Student: The target is a DUF2141 domain-containing protein from Flavobacteriaceae.

Target sequence: MKTLSIIAATLLMSFITNAQNKGDLIISFEDLENSKGEIYIALYEKDNFLRQPTKTNILEVKADNNQVTLNDVTYGEYAISVFQDLNGNKQFDMKDNQMPAEPWAMSGNVNPMQMPTWNDAKFTFDTASKTIPLKL

Starting minibinder: SKKKAKKLSKREKLLSALEWLLEMFEDNGKYSEKEVKEKFEEIKKMSEEEQEKLLKEMMKELEKEGEKRGDPFYRASFGAVMKFLAAD

Predicted structure:
Amino acid sequence: MKTLSIIAATLLMSFITNAQNKGDLIISFEDLENSKGEIYIALYEKDNFLRQPTKTNILEVKADNNQVTLNDVTYGEYAISVFQDLNGNKQFDMKDNQMPAEPWAMSGNVNPMQMPTWNDAKFTFDTASKTIPLKL
Amino acid sequence: SKKKAKKLSKREKLLSALEWLLEMFEDNGKYSEKEVKEKFEEIKKMSEEEQEKLLKEMMKELEKEGEKRGDPFYRASFGAVMKFLAAD
């Protein structure tokens, strides 16, 4: 009786102490056309959008691996920008129109006629787990 | 209306990209806030050809700094900027 009550109270307190403001943000890549290289993921908040990311990760691309999890992400508003590195040594050159041909994607619904804006790219993260699908 | 969807000129795109690059260099400590402001005023006076040349040099420098630091993630922002520069 008392042992069972102690166990139940312990489990309840453990559940309560884990009710928090962080979760797992999962990024999935739909219909990945290139199954090689690495996908570099940058997570931004409003004040560092497109500058220094708040969190980063790398997904090594394999035939059966199309998602990555960012752990311990505090609930809030974010934007994601990603690129796929197909050939690691690409040199940037404006003149030959061979500017980064690397597959690239961003969260939200950004207008390609403008520099991406925070308001168009952002999403809300407020659950223990959320999946953001992107298409490279 | 169509005016709202009108394309930015090449010069306007170059200025936006160069401003972003200056802010990246501020964030990584290469330039102070004062230097960024001074450099942007100088950039606005450049010809379009000079701005293009500077953009290339600054992007190469950012790549070199990223390689030196072992930090490739500036390229996530490059993708956004390159799509913007290439947009019709």
């Amino acid at each position: 009786m008392k042992t069972l009550s102690i166990i139940a109270a312990t489990l309840l307190m453990s559940f309560i102490t884990n009710a928090q403001n962080k979760g797992d943000l999962i990024i999935s890549f739909e219909d990945l056309e290139n199954s090689k290289g690495e996908i570099y993921i940058a997570l931004y908040e409003k004040d560092n959008f497109l500058r220094q990311p708040t969190k980063t990760n790398i997904l090594e691309v394999k035939a059966d691996n199309n998602q990555v999890t960012l752990n311990d992400v505090t609930y809030g508003e974010y934007a994601i920008s990603v690129f796929q590195d197909l050939n690691g040594n690409k040199q940037f050159d404006m003149k030959d129109n061979q500017m980064p041909a690397e597959p690239w994607a961003m969260s939200g619904n950004v207008n390609p006629m403008q520099m991406p804006t925070w308001n168009d790219a952002k999403f809300t993260f407020d659950t223990a787990s959320k999946t953001i699908p992107l298409k490279l | 209306s169509k005016k709202k969807a009108k394309k930015l000129s090449k010069r306007e795109k170059l200025l936006s990209a160069l401003e972003w690059l200056l802010e990246m260099f501020e964030d990584n400590g290469k330039y102070s806030e004062k230097e960024v402001k001074e450099k942007f005023e100088e950039i606005k006076k450049m010809s379009e050809e000079e701005q293009e040349k500077l953009l290339k040099e600054m992007m190469k420098e950012l790549e070199k700094e990223g390689e030196k630091r072992g930090d490739p993630f500036y390229r996530a922002s490059f993708g956004a900027v390159m799509k913007f520069l290439a947009a019709d």

Tutor: The structures and binding effects here are inferred by computation, not observed.

Student: The binder's S77 rests against target L50 and hydrogen-bonds to its backbone and to target Y44. How does S77→D look for binding?

Tutor: Poor; predicted binding deteriorates. Aspartate touches both residues but makes neither hydrogen bond. Unlike serine, it has no hydroxyl to donate one, and its charge may be costly to bury.

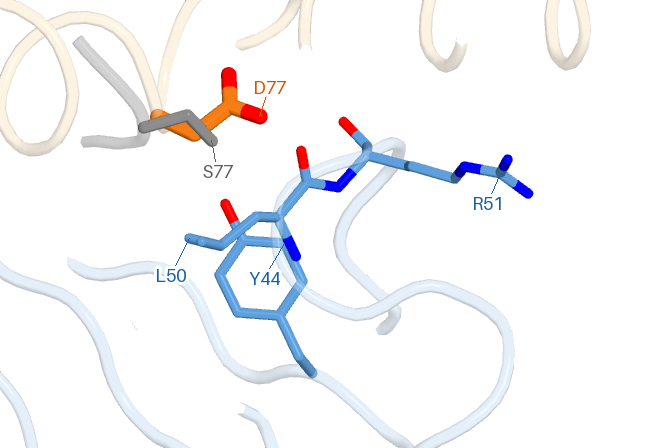
S77→D beside target Y44, L50 and R51, with the old side chain gray, the new one orange and target residues blue. In every panel, a dashed line is a polar contact in that particular model; the discussion ignores those that don't recur across predictions.

Student: The binder's M82 lies against target F92, M99 and P100. True or false: M82→W makes it a weaker binder.

Tutor: True, it is predicted to be weaker. Tryptophan keeps those neighbours and adds target M94, so the contacts don't explain the loss.

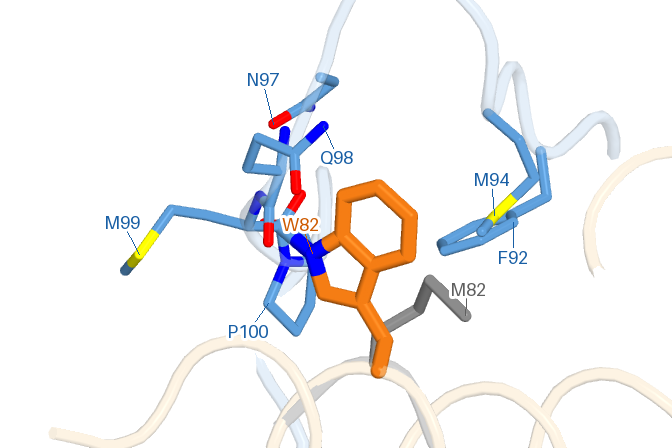
M82→W near target F92, M94, M99 and P100.

Student: The binder's E63 grazes target K90 and F92, while its F84 meets target M113, Q114 and M115. Verdict on E63→P with F84→L?

Tutor: Highly detrimental in the prediction, with no reliable placement of the binder. Proline may disrupt helix 3, and leucine may cover less surface than phenylalanine, but their effects can't be separated.

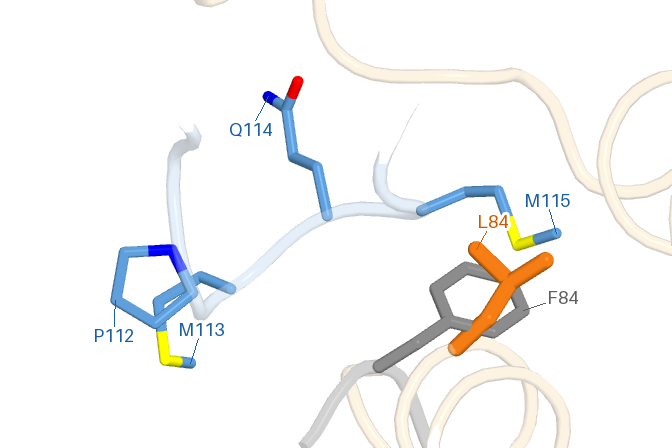
F84→L near target M113, Q114 and M115.

Student: The binder's E23 forms a salt bridge with target R51, and its L55 has no lasting target contact. How would you characterise the impact of E23→L with L55→H on the bound state?

Tutor: The modelled bound state is destabilised. Leucine touches target R51 without pairing with its charge, histidine finds no steady partner, and the backbone of binder A76 loses a hydrogen bond to target W104. Leaving the arginine without its salt bridge may contribute.

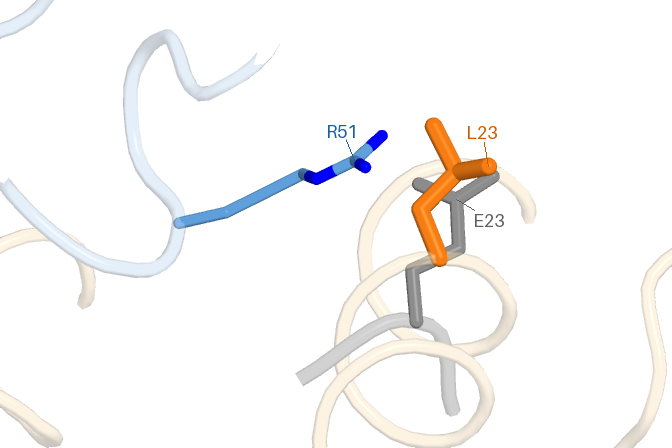
E23→L beside target R51.

Student: Back to the binder's S77, bonded to target Y44 and L50. Should S77→W be avoided?

Tutor: Yes, predicted binding drops. The pose is too uncertain to assign contacts, though tryptophan is probably too bulky for the space serine occupies.

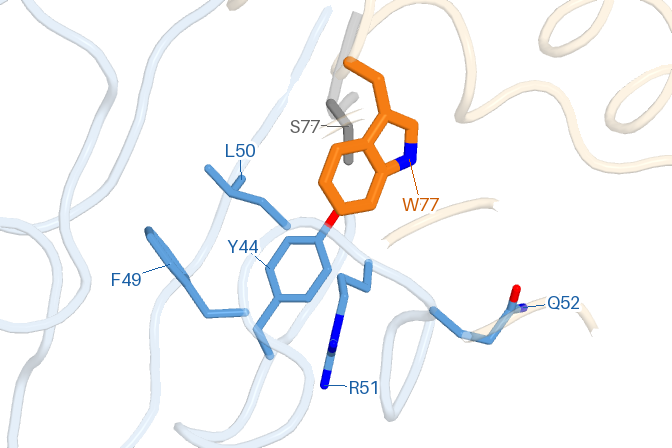
S77→W near target Y44, L50 and R51.

Student: The binder's F73 nestles among target Y40, I41, T56, N57 and I58. With the F73→H variant, does the binder become less sticky?

Tutor: Yes, less sticky by prediction. Histidine keeps target I41 and T56 but trades the others for A42 and P53, and binder A76 loses contacts with target S81 and W104. This patch of strands seems to prefer a nonpolar ring.

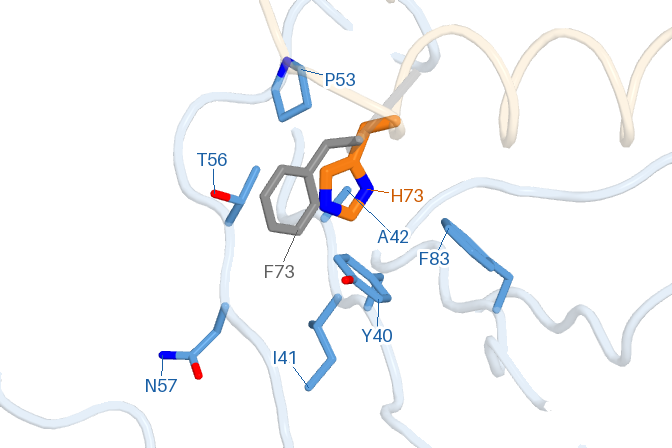
F73→H among target Y40, I41, A42, P53 and T56.

Student: In binder helix 4, P72 touches target Y40, and F78 has no regular partner. Binder G79 skims target W104, and binder K83 leans on it. How do P72→F, F78→M, G79→A and K83→S look together?

Tutor: Promising: predicted binding improves, and this variant replaces the starting design as the reference. Phenylalanine spans target Y40 and K90, alanine and serine both meet target W104, and methionine stays unengaged. Binder E26 gains a salt bridge to target R51, although polar links to target Y44, E102 and W104 go. Added nonpolar contact and alanine's preference for helices may help, but no single swap can be credited.

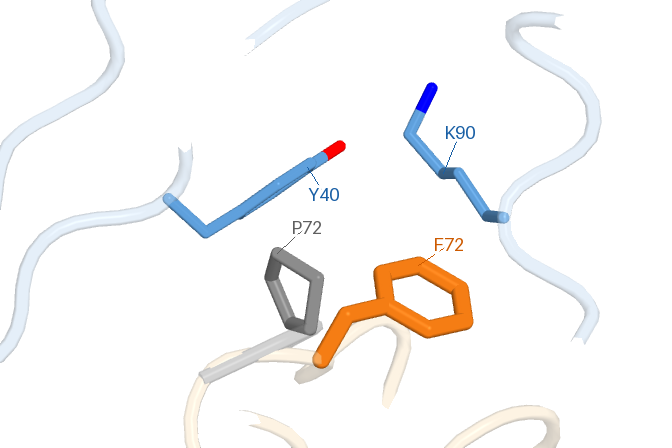
P72→F beside target Y40 and K90.

Student: Binder E23 now touches target R51, and binder A79 target W104. The binder's F84 covers target M113 through M115, and its A87 meets M113 too. True or false: combining E23→M, A79→M, F84→Y and A87→I weakens binding.

Tutor: True, computed binding weakens. Binder M23 and I87 keep the old partners, while the tyrosine loses target M113. Binder M79 reaches target F83, F92, P100 and E102 as well as W104. That reach might reflect crowding, though the responsible swap is unclear.

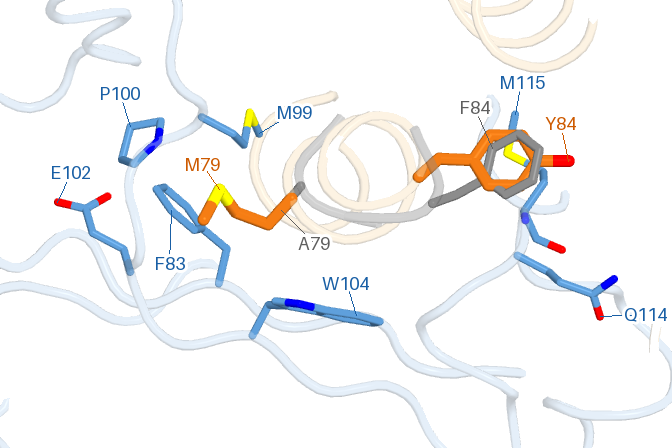
A79→M and F84→Y near target F83, W104, Q114 and M115.

Student: The binder's F73 sits on target Y40, T56, N57 and I58, while its M82 currently has no steady contact. Verdict on F73→A with M82→R?

Tutor: Detrimental, the prediction says. The pose shifts, putting alanine by target Y44, L50, R51 and P53, while the new arginine bonds to the backbone of target M99. Binder E26 loses its salt bridge. Removing the ring plausibly removes an anchor.

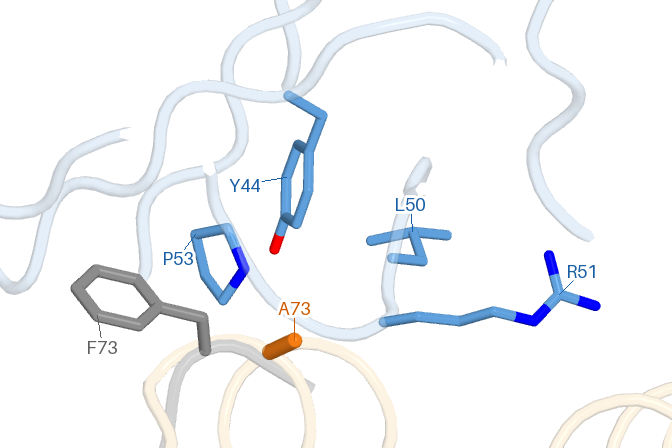
F73→A near target Y44, L50, R51 and P53, with the old binder overlaid on the new pose.

Student: The binder's M24 only brushes target L50 and R51, and its E63 just reaches target F92. How do M24→F and E63→H affect the bound state?

Tutor: It is greatly destabilised in the model. Phenylalanine meets target R51, and histidine touches target F92 and bonds to the backbone of target K90. However, binder W20, E23 and E26 lose their links to target L50 and R51, which may outweigh the gains.

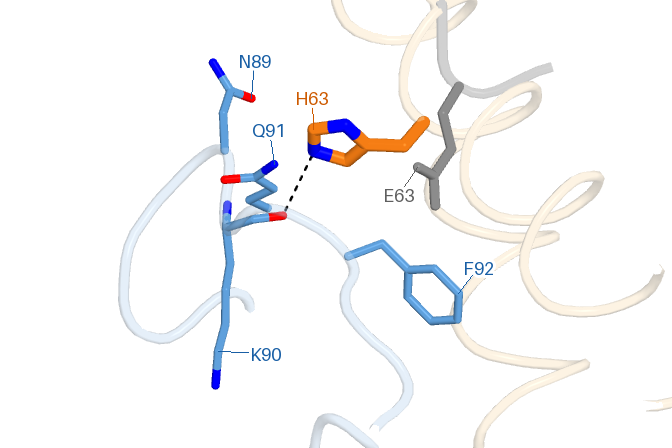
E63→H beside target K90 and F92.

Student: Binder E23 rests on target R51, and binder A80 on target W104. Should E23→M with A80→P be avoided?

Tutor: No, the pair boosts predicted binding and joins the reference. Methionine keeps target R51, proline contacts target W104, M106 and P116, and binder M82 regains target F92. Proline often disrupts helices, but here its compact ring may fill a nonpolar hollow. Neither swap is tested alone.

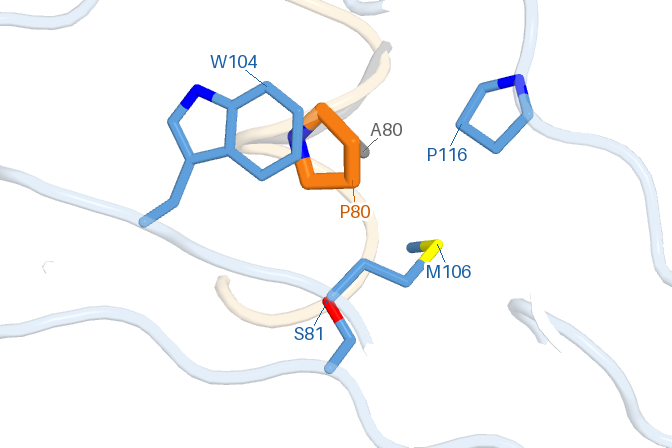
A80→P among target W104, M106 and P116.

Student: In this reference, binder S77 still touches target L50 and bonds to its backbone. With S77→D, does the binder become less sticky?

Tutor: Yes, it is expected to be far less sticky. Aspartate bonds to target Y44 and stays against L50, but the backbone bond disappears. The new bond apparently cannot repay that loss and the burial of a charge.

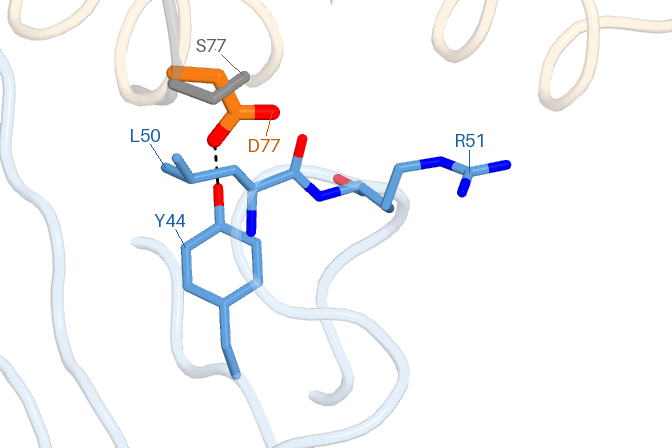
S77→D beside target Y44, L50 and R51.

Student: Binder F72 contacts target Y40 and K90, and binder S77 holds target L50. The binder's M78 and M82 share target F92, the latter also reaching target M94. How do F72→L, S77→N, M78→F and M82→F look?

Tutor: Very poor; predicted binding deteriorates sharply. Both phenylalanines keep the methionines' partners, but leucine hardly reaches target Y40. Asparagine bonds to target Y44 and the R51 backbone instead of the L50 backbone. The changes at binder positions 72 and 77 are plausible causes, though neither is isolated.

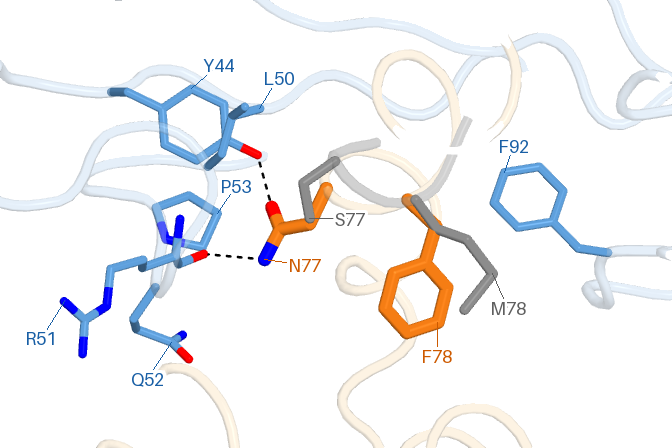
S77→N and M78→F near target Y44, L50, R51 and F92.

Student: Binder F73 lies across target Y40, I41 and T56 through I58, and binder D88 grazes target M113. True or false: F73→Q with D88→T makes a weaker binder.

Tutor: True, much weaker by prediction. Glutamine retains only target T56, threonine remains marginal, and binder W20 leaves target M115. Losing the ring's broad nonpolar face is the likelier cause.

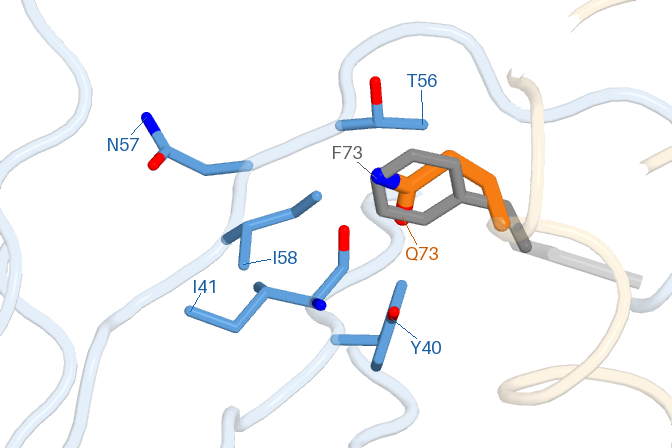
F73→Q among target Y40, I41, T56, N57 and I58.

Student: Binder R75 touches target F83, K90 and Q91, hydrogen-bonding to the backbones of the latter two. Verdict on R75→L?

Tutor: Beneficial for predicted binding, so it enters the reference. Leucine gives up those bonds and settles against target F83 and F92, while binder A79 also gains target F83. These aromatic rings probably suit a nonpolar neighbour better than a flexible, charged one.

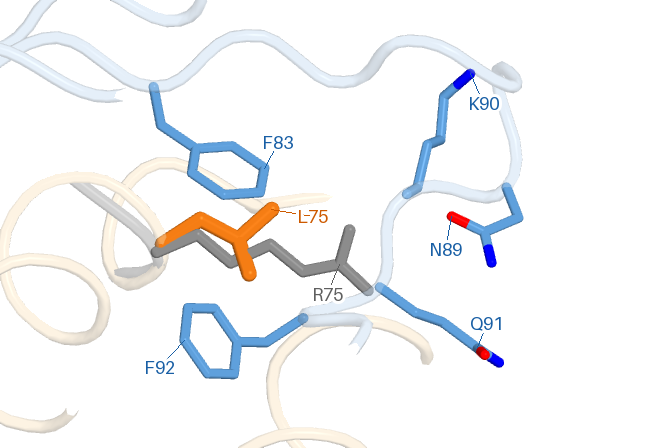
R75→L near target F83, K90, Q91 and F92.

Student: Binder A76 touches target S81 and bonds to it through its own backbone, while binder S77 bonds to target L50. How would you characterise the impact of A76→V with S77→Q?

Tutor: The computed bound state is destabilised. Valine keeps target S81 and adds Y40 and A42. Glutamine exchanges the bond to target L50 for bonds to Y44 and the R51 backbone, as asparagine does. A longer side chain may fit serine's site poorly.

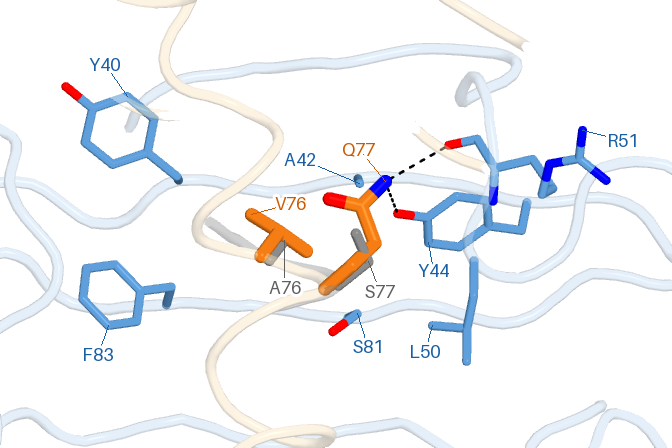
A76→V and S77→Q near target Y40, Y44, L50 and S81.

Student: Binder K2 has no stable target contact, and binder A76 sits on target S81. Should K2→A with A76→V be avoided?

Tutor: Not necessarily; it is predicted to be about neutral, and the reference stays. Binder A2 remains unengaged, and valine again adds target Y40 and A42. Valine thus seems tolerated, which points to glutamine as the previous variant's problem.

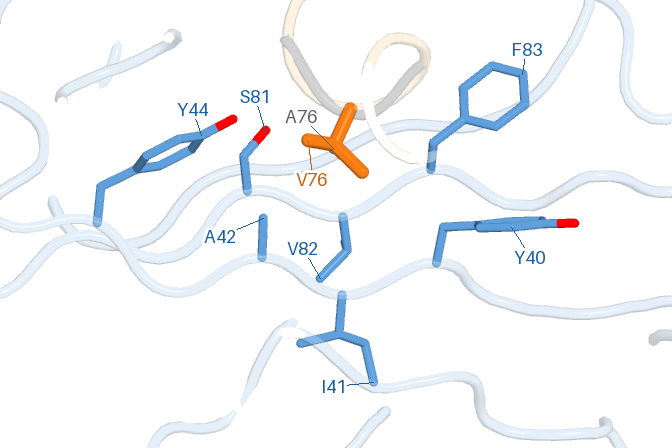
A76→V beside target Y40, A42 and S81.

Student: Binder F73 occupies its patch around target Y40 and I58, and binder Y74 skims target K90. With F73→Q and Y74→H, does the binder become less sticky?

Tutor: Yes, far less sticky in the model. Glutamine turns to target P53 and bonds to Q52, histidine has no consistent partner, and binder S77 loses its bond to target L50. Vacating the strand patch again appears costly.

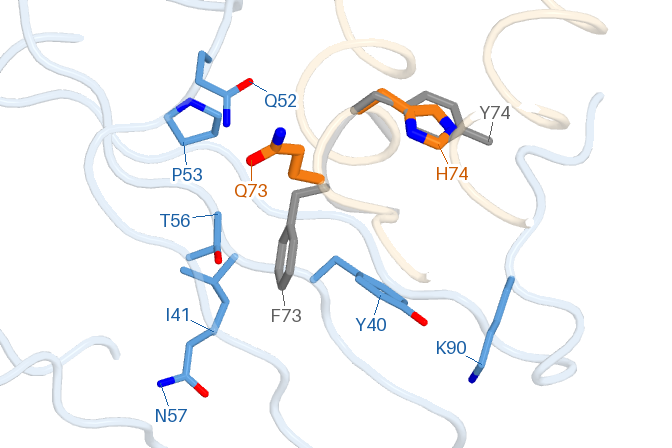
F73→Q and Y74→H near target Y40, Q52, P53 and K90.

Student: Binder M24 leans on target R51, and binder A79 on target F83 and W104. How does M24→K with A79→M look for binding?

Tutor: Very poor; predicted binding falls steeply. Lysine bonds to the backbone of target R51, and methionine adds target F92, but binder S77 and S83 lose their bonds to the backbones of target L50 and P112. Lysine may repel the arginine, or methionine may wedge the helix away.

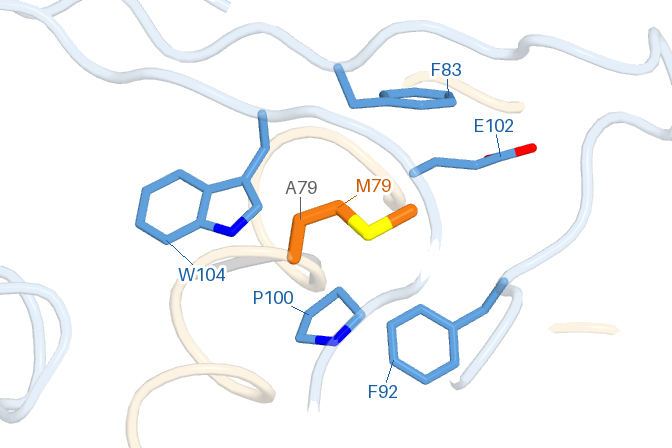
A79→M among target F83, F92 and W104.

Student: Which design comes out best overall?

Tutor: The reference carrying E23→M, P72→F, R75→L, F78→M, G79→A, A80→P and K83→S. It is predicted to bind far better than the start, with a confidently modelled interface.

Final sequence: SKKKAKKLSKREKLLSALEWLLMMFEDNGKYSEKEVKEKFEEIKKMSEEEQEKLLKEMMKELEKEGEKRGDFFYLASMAPVMSFLAAD

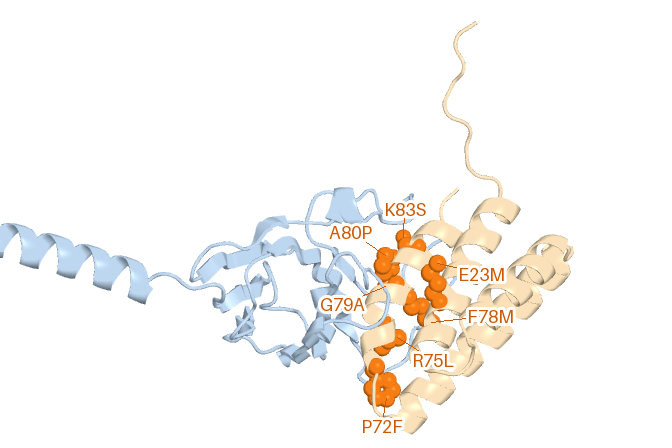
The final complex, with the target pale blue, the binder pale orange and side chains changed from the start as orange spheres.

Student: What does this target want from a binder?

Tutor: The predictions favor a largely nonpolar face on binder helix 4. They most clearly support phenylalanine at 73, on the target strands around Y40 and I58; leucine at 75, against target F83 and F92; and serine at 77, bonded to the backbone of target L50.

Combined swaps also support the binder's phenylalanine at 72 and its compact alanine and proline at 79 and 80, beside target W104. Binder M78 and M82 cover target F92, and binder F84 covers target Q114 and M115. On helix 1, the binder's M23 and M24 flank target R51, while its acidic E26 and D27 pair with that charge.

The predictions argue against larger or charged residues at binder position 77, small or polar ones at 73 and tryptophan at 82. Less certainly, they discourage methionine at 79 and the swaps tried at 24, 63 and 84. They favor preserving a close fit over simply adding contacts.